Client: Which surface of this Bacillaceae SCP2 domain-containing protein does my nanobody cover?

The target sequence is: MHKQLSMIQEACQERTHLHSILPADPVGVLLEDEHEHWLLTISKEGVVFSNEDFQPWQLKVSAKEGNMAQCLAGEQRLFLYNRMGKLDISGLYRLQLWFESLLWLCREYD

The starting nanobody is: EVQLVESGGGLVQAGGSLRLSCVASGIGASLKFMAWYRQPPGNERDWVATIFGSTTQYADSVKGRFTVSRDNAKNTLYLQMNSLEPEDTATYYCWDQIKKIWGQGTLVTVSS

Predicted structure:
């Protein structure tokens, strides 16, 4: 999971067109697979992630490692994986749509 | 390397106030993304407050009583604690979210 989170962090720092969708108030996304838990915190002031944070989150995504890796890479839509039962997501619907858009915009092109 | 040192803890009566300090030192020290946690005796560490750039957030149990602030000139993070209650008794830690380091802690005891 660390690799995918690093790619998201770098994309948010480097891709200026993402800045318009980064929130002013931080959004915490809790990410769980069968091995680990990570908190990803995203705002226009920065993006950090840690497996030692116990802060509240606004969005939670749970999936098996393979499904999680594809979702975090922006290769698959969260909504589709949730409908297929490959991913659990909880939080405000507008945050779910926002996070799906963010992951798509952070995707790697080679 | 960065070090965090908390201070300002002590014994205080219920209803009283304390201000905790967390001094960051070392090459690359920064206070941009910081948090306060507390560990009550015999319990796990609980989140208290976060400063994330220009934004602050608080646990419901301390909202309105505690204020986190930062003085970049002194490399110091503060936690102003007002209207203290016995359940606020804990060891208080600062946490650097970037460097992923904890301070050593400072003990706060609130007597009834």
């Amino acid at each position: 999971m660390h690799k995918q989170l690093s790619m998201i962090q770098e994309a948010c720092q480097e891709r200026t067109h993402l800045h318009s969708i980064l929130p002013a108030d931080p959004v915490g996304v809790l990410l769980e697979d069968e091995h680990e838990h990570w908190l990803l915190t995203i705002s226009k002031e920065g993006v950090v992630f840690s497996n030692e944070d116990f802060q509240p989150w606004q969005l939670k995504v749970s999936a098996k490692e393979g499904n999680m890796a594809q979702c975090l890479a922006g290769e698959q839509r969260l909504f589709l994986y949730n409908r297929m039962g490959k991913l659990d997501i909880s939080g405000l619907y507008r945050l779910q749509l926002w996070f799906e858009s963010l992951l798509w915009l952070c995707r790697e092109y080679d | 390397e960065v070090q965090l040192v908390e201070s300002g803890g002590g014994l205080v009566q219920a209803g009283g106030s304390l201000r905790l300090s967390c001094v960051a030192s070392g090459i690359g020290a920064s206070l941009k993304f910081m948090a306060w946690y507390r560990q009550p005796p015999g319990n796990e560490r609980d989140w208290v407050a976060t400063i994330f750039g220009s934004t602050t957030q608080y646990a419901d149990s301390v909202k309105g009583r505690f204020t986190v602030s930062r003085d970049n000139a002194k490399n110091t993070l503060y936690l102003q604690m007002n209207s203290l209650e016995p359940e606020d008794t804990a060891t208080y830690y600062c946490w650097d979210q970037i460097k992923k380091i904890w301070g050593q802690g400072t003990l706060v005891t609130v007597s009834s």

Consultant: It covers a patch of strands, including Thr41, Ser43, Gly46 and Val48, and the neighbouring loops, which carry Pro26, Pro56 and the acidic Glu45, Glu52 and Asp53. Numbering runs sequentially along each chain, without an antibody scheme. Every structure and binding outcome here is computed, not measured. Each candidate is compared with the reference, the best design so far.

Client: What happens with Phe33→Tyr and Trp95→Glu in the binder?

Consultant: Predicted binding is sharply reduced. In the reference, Phe33 of CDR1 rests on the target's Glu45, Gly46 and Val48, and Trp95 of CDR3 on its Glu52. The candidate has no reliable pose. Glutamate may be repelled by the acidic loop, but the added hydroxyl could also matter.

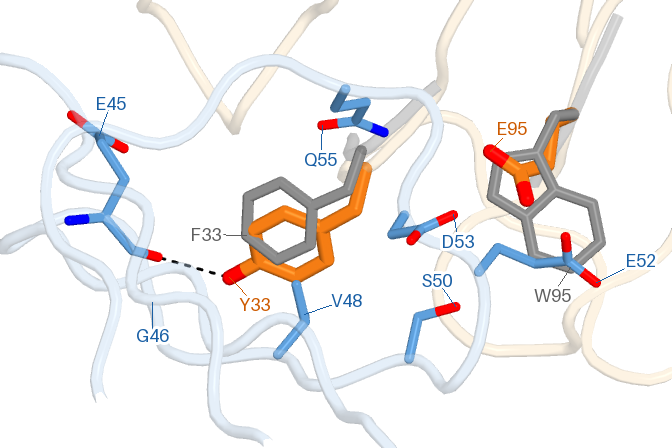
Phe33→Tyr and Trp95→Glu near target Glu45, Val48 and Glu52, with old side chains gray, new ones orange and target residues blue. Throughout, dashed lines are the polar contacts of just the one model drawn; a bond that most other predictions lack is treated as absent in the text.

Client: And Phe52→Trp with Ser54→Asp, both in CDR2?

Consultant: They are predicted to destabilize the complex greatly, leaving its arrangement uncertain. Binder Phe52 lies across target Pro26, Thr41, Ser43, Gly46 and Val48, while binder Ser54 hydrogen-bonds to target Glu45. Tryptophan may be too bulky, and aspartate would set acid against acid.

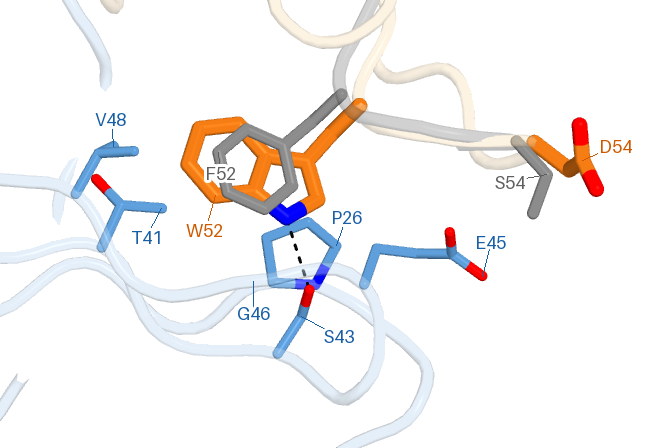
Phe52→Trp and Ser54→Asp near target Pro26, Ser43, Glu45 and Val48.

Client: What about Trp95→Lys and Gln97→Thr in CDR3?

Consultant: Predicted binding falls steeply, with no dependable placement. The ring resting on target Glu52 is removed, while binder Gln97 only grazes target Val48, Asp53 and Gln55. A positive charge facing the acidic loop is apparently not enough in this pairing.

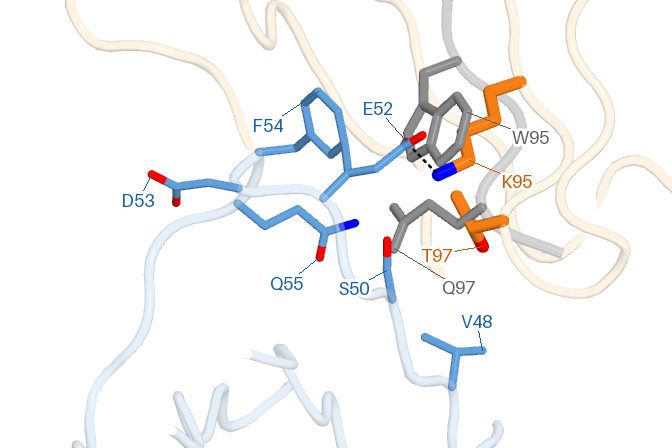
Trp95→Lys and Gln97→Thr near target Val48, Glu52 and Asp53.

Client: How do Phe33→Asn and Gln57→Val fare?

Consultant: Predicted binding is greatly reduced, and the pose is unresolved. Small, polar asparagine would probably cover target Gly46 and Val48 poorly. Binder Gln57, in CDR2, only brushes target Pro26 and Gln55, though this pair cannot clear it of blame.

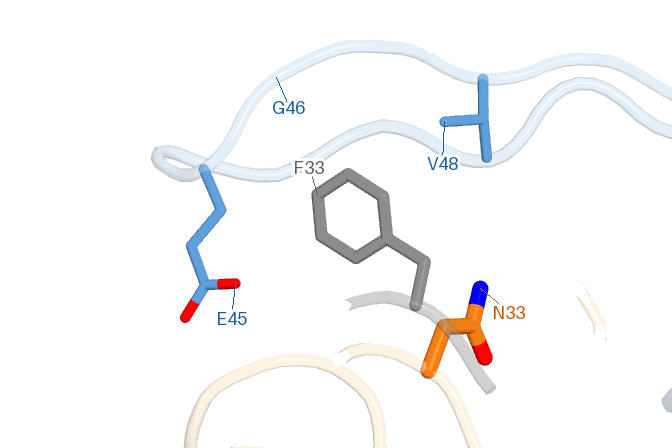
Phe33→Asn beside target Glu45, Gly46 and Val48.

Client: Suppose I combine Lys32→His in CDR1 with Thr50→Ile in CDR2?

Consultant: That is predicted to destabilize the complex severely. Binder Lys32 hydrogen-bonds to the backbone of target Glu45, and binder Thr50 to target Gln55. Histidine has less reach and isoleucine lacks a hydroxyl, but without a trustworthy pose the cause stays open.

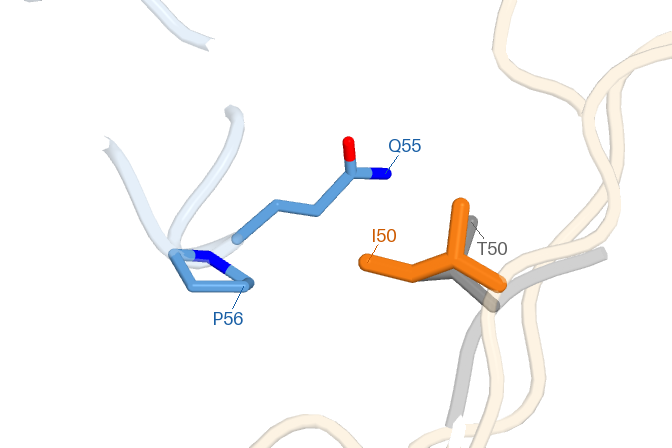
Thr50→Ile beside target Gln55 and Pro56.

Client: What do Phe33→Met and Gln97→Tyr do?

Consultant: They bring a large drop in predicted binding, and no clear pose emerges. Methionine is hydrophobic but lacks the flat face that covers target Gly46 and Val48. Tyrosine might also crowd the area around target Asp53 and Gln55.

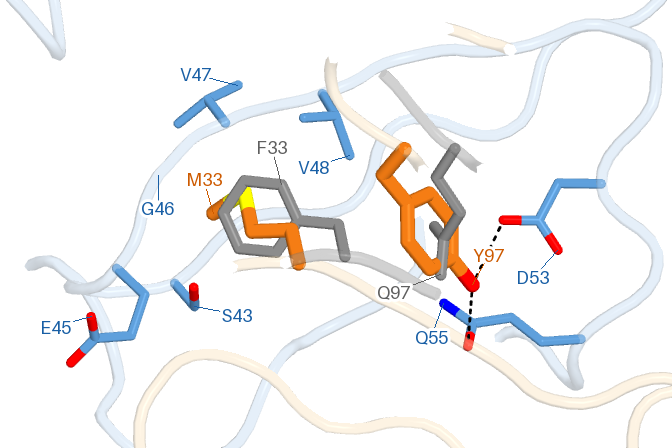
Phe33→Met and Gln97→Tyr near target Gly46, Val48, Asp53 and Gln55.

Client: And Thr55→Lys in CDR2 with Gln97→Leu?

Consultant: Predicted binding is improved, so this becomes the reference. Binder Thr55 only rests on target Pro26, whereas lysine keeps that contact and reaches target Asp25, packing against it and forming a salt bridge. Leu97 remains as peripheral as the glutamine. Elsewhere, binder Lys100 gains a hydrogen bond to the backbone of target Phe49, and framework Tyr37 loses its bond to target Asp53. The salt bridge is a plausible cause, though neither substitution is isolated.

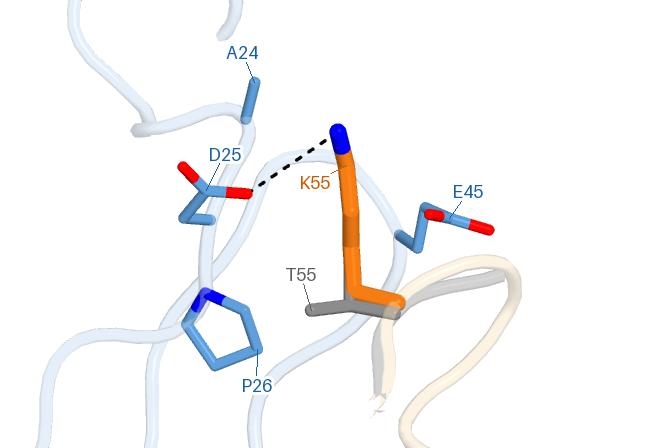
Thr55→Lys beside target Asp25 and Pro26.

Client: From there, what about Gly53→Arg and Lys55→Ser in CDR2?

Consultant: Predicted binding is much reduced, with no settled pose. Serine cannot keep the salt bridge to target Asp25. Binder Gly53 just skims target Glu45, and although arginine offers the opposite charge, it may not fit there.

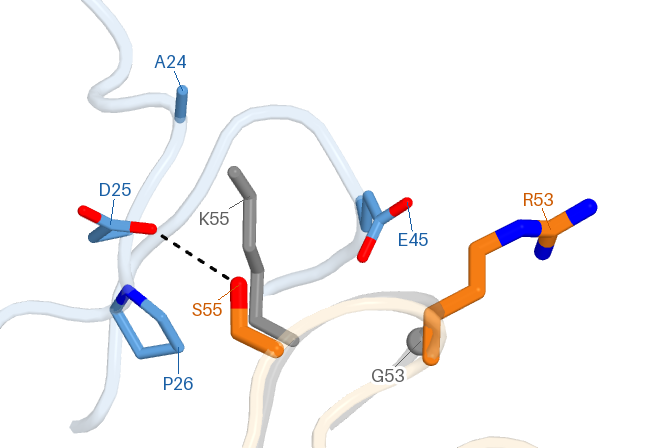
Gly53→Arg and Lys55→Ser near target Asp25, Pro26 and Glu45.

Client: How about Thr50→Leu with Lys100→Ser in CDR3?

Consultant: The pair is predicted to stabilize the complex, and both join the reference. Binder Leu50 trades threonine's contacts with target Gln55 for packing on target Pro26 and Pro56, whose rings suit a nonpolar partner. Binder Ser100 gives up lysine's bond to target Phe49 and only skirts target Ser50 and Glu52.

In the binder, Tyr37 regains its bond to target Asp53, Gln57 bonds to the backbone of target Pro26, and Lys55 loses its packing on target Asp25 but keeps the salt bridge. Leucine's shape may fit better than isoleucine's, but each comes with a different partner substitution.

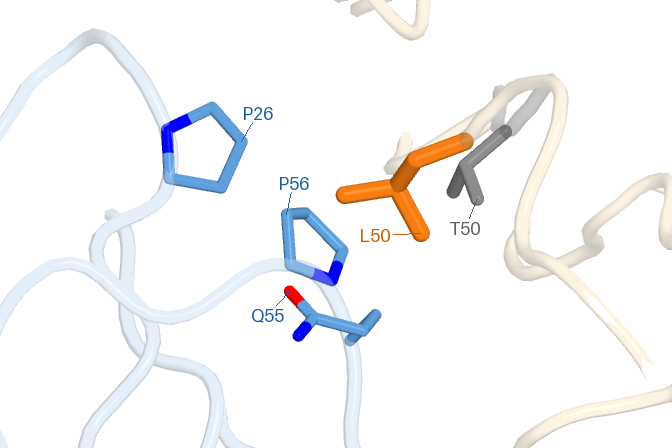
Thr50→Leu beside target Pro26, Gln55 and Pro56.

Client: What does Trp95→His do alone?

Consultant: Predicted binding is improved, and histidine is carried forward. In the current reference, tryptophan packs on target Glu52 and hydrogen-bonds to target Asp53. Histidine keeps the bond without that packing, and binder Leu97 loses contact with target Val48. These losses do not explain the gain. Perhaps a smaller polar ring sits more comfortably among the acids, offering a geometry that glutamate and lysine lack.

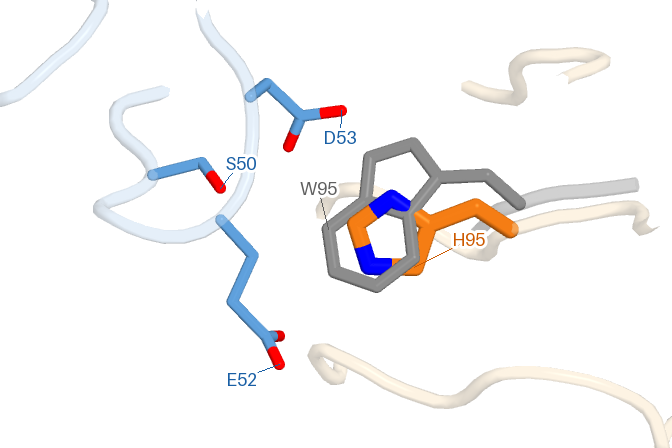
Trp95→His beside target Ser50, Glu52 and Asp53.

Client: And Phe52→Lys together with Gly53→Glu?

Consultant: They are predicted to destabilize the complex heavily, and no credible pose remains. Lysine puts a charge where the ring covers uncharged target residues such as Pro26 and Val48, while glutamate would approach target Glu45. Either could be costly.

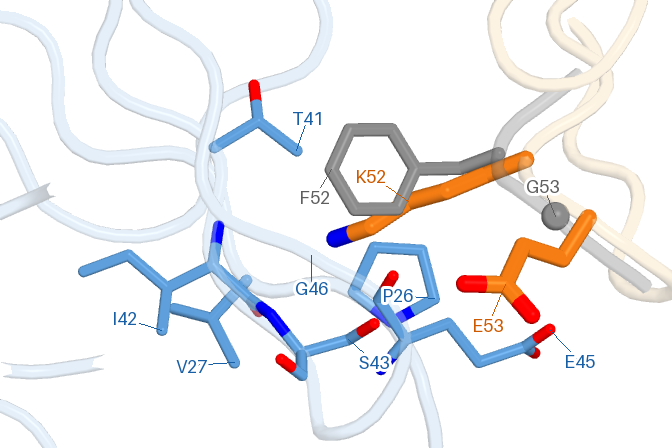
Phe52→Lys and Gly53→Glu, overlaid on the earlier design's pose, near target Pro26, Thr41, Ser43 and Glu45.

Client: What about Phe33→Asn by itself?

Consultant: Predicted binding is drastically reduced, and the binder's placement becomes uncertain. The ring now rests on target Glu45 and Val48, and replacing it is enough to cause the drop. The earlier tyrosine and methionine candidates are consistent with a close fit for phenylalanine, though both carry other substitutions.

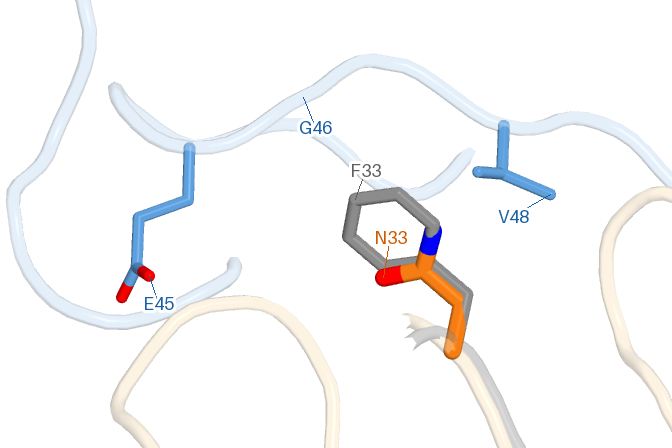
Phe33→Asn, overlaid on the earlier design's pose, beside target Glu45, Gly46 and Val48.

Client: And Phe52→Leu on its own?

Consultant: The predicted loss of binding is large, with no convincing pose. Leucine is nonpolar too, so hydrophobicity alone seems insufficient. A flat ring probably spans target Pro26, Thr41, Ser43, Gly46 and Val48 in a way that a branched chain cannot.

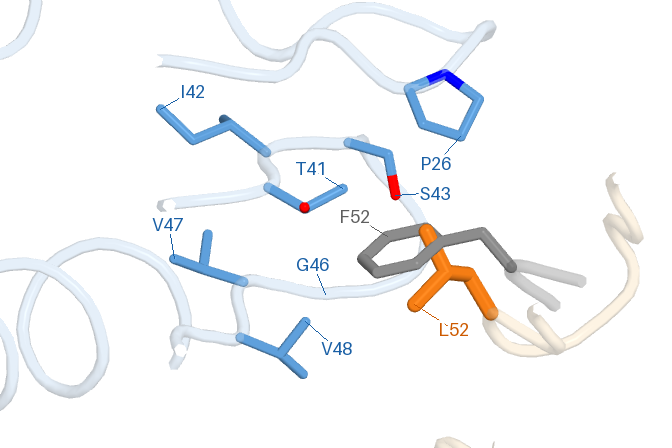
Phe52→Leu beside target Pro26, Thr41, Ser43, Gly46 and Val48.

Client: How does Gly53→Arg fare with Lys55 retained?

Consultant: It is predicted to destabilize the complex strongly, again without a reliable pose. Glycine's faint contact with target Glu45 does not explain so large an effect. The binder loop may need glycine's backbone freedom, or have no room for a large side chain.

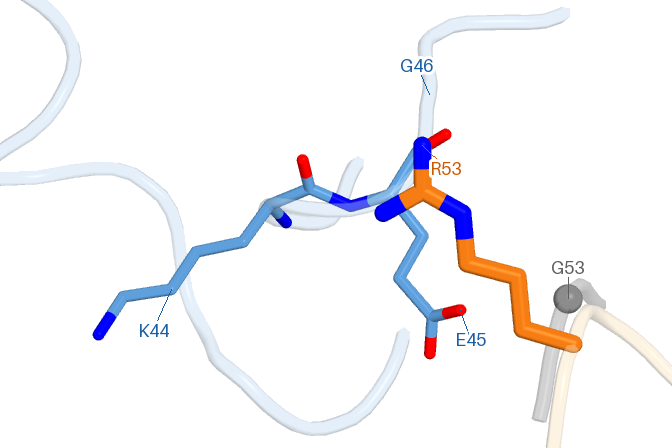
Gly53→Arg, overlaid on the earlier design's pose, beside target Lys44, Glu45 and Gly46.

Client: What happens with Ser54→Gly?

Consultant: Predicted binding is greatly reduced. Serine bonds to target Glu45 through both its backbone and its hydroxyl, whereas glycine hardly meets it. Binder Tyr37 shifts its packing from target Asp53 to target Phe54 and bonds to the latter's backbone. Binder Leu50 leaves target Pro56, and binder Ile98 leaves target Val48. Serine therefore seems to help seat the wider interface.

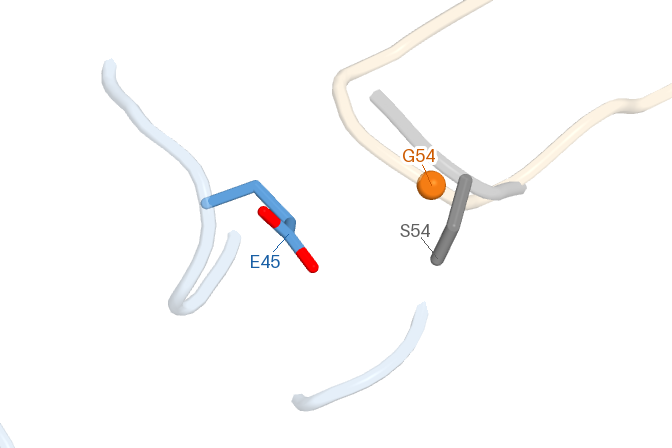
Ser54→Gly beside target Glu45.

Client: And Gly53→His with Lys55→Tyr?

Consultant: Predicted binding drops sharply, and the pose is indeterminate. Tyrosine might still rest on target Pro26 but cannot form the salt bridge to target Asp25. Histidine also adds bulk in place of the binder's glycine, so the blame cannot be divided.

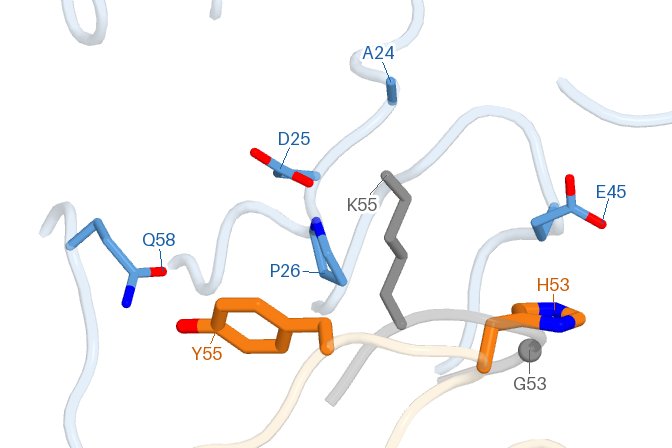
Gly53→His and Lys55→Tyr near target Asp25, Pro26 and Glu45.

Client: Which design is best overall?

Consultant: It is the one carrying Thr50→Leu, Thr55→Lys, Trp95→His, Gln97→Leu and Lys100→Ser. Its predicted binding is greatly improved over the start, and its interface is modelled with confidence.

Its sequence is: EVQLVESGGGLVQAGGSLRLSCVASGIGASLKFMAWYRQPPGNERDWVALIFGSKTQYADSVKGRFTVSRDNAKNTLYLQMNSLEPEDTATYYCHDLIKSIWGQGTLVTVSS

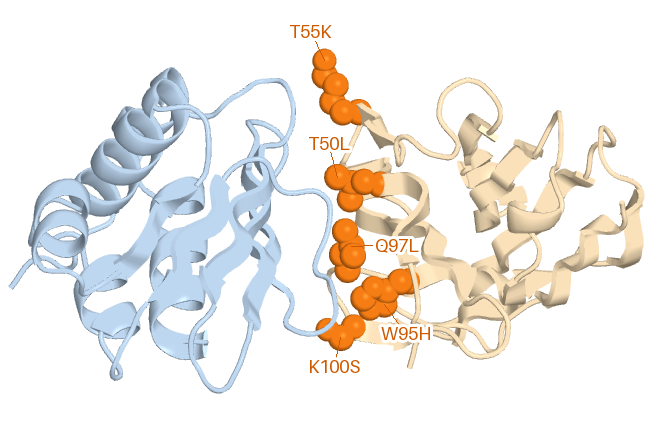
The final complex, with the target pale blue, the binder pale orange and side chains that differ from the start as orange spheres.

Client: So what does this target want from a binder?

Consultant: The predictions favor nonpolar cover over its strands and prolines. Keep the flat rings of binder Phe33 and Phe52 around target Val48, where binder Ile98 also packs. Binder Leu50 lies against target Pro26 and Pro56, and framework Trp47 against target Gln55 and Pro56.

Around that core, they favor well-placed polar partners for the target's acids: binder Ser54 for Glu45, Lys55 for Asp25, His95 and Tyr37 for Asp53, and framework Trp102 for Glu52. Binder Gln57 adds a bond to the target's Pro26 backbone. Leu50 and Lys55 each arrive with another substitution, so their individual value is less certain than that of His95.

The predictions argue against replacing either phenylalanine, removing the Ser54 hydroxyl or adding bulk at binder Gly53, even with a complementary charge. New acidic side chains facing the target's acidic loops also look unfavorable, although that evidence comes only from paired substitutions.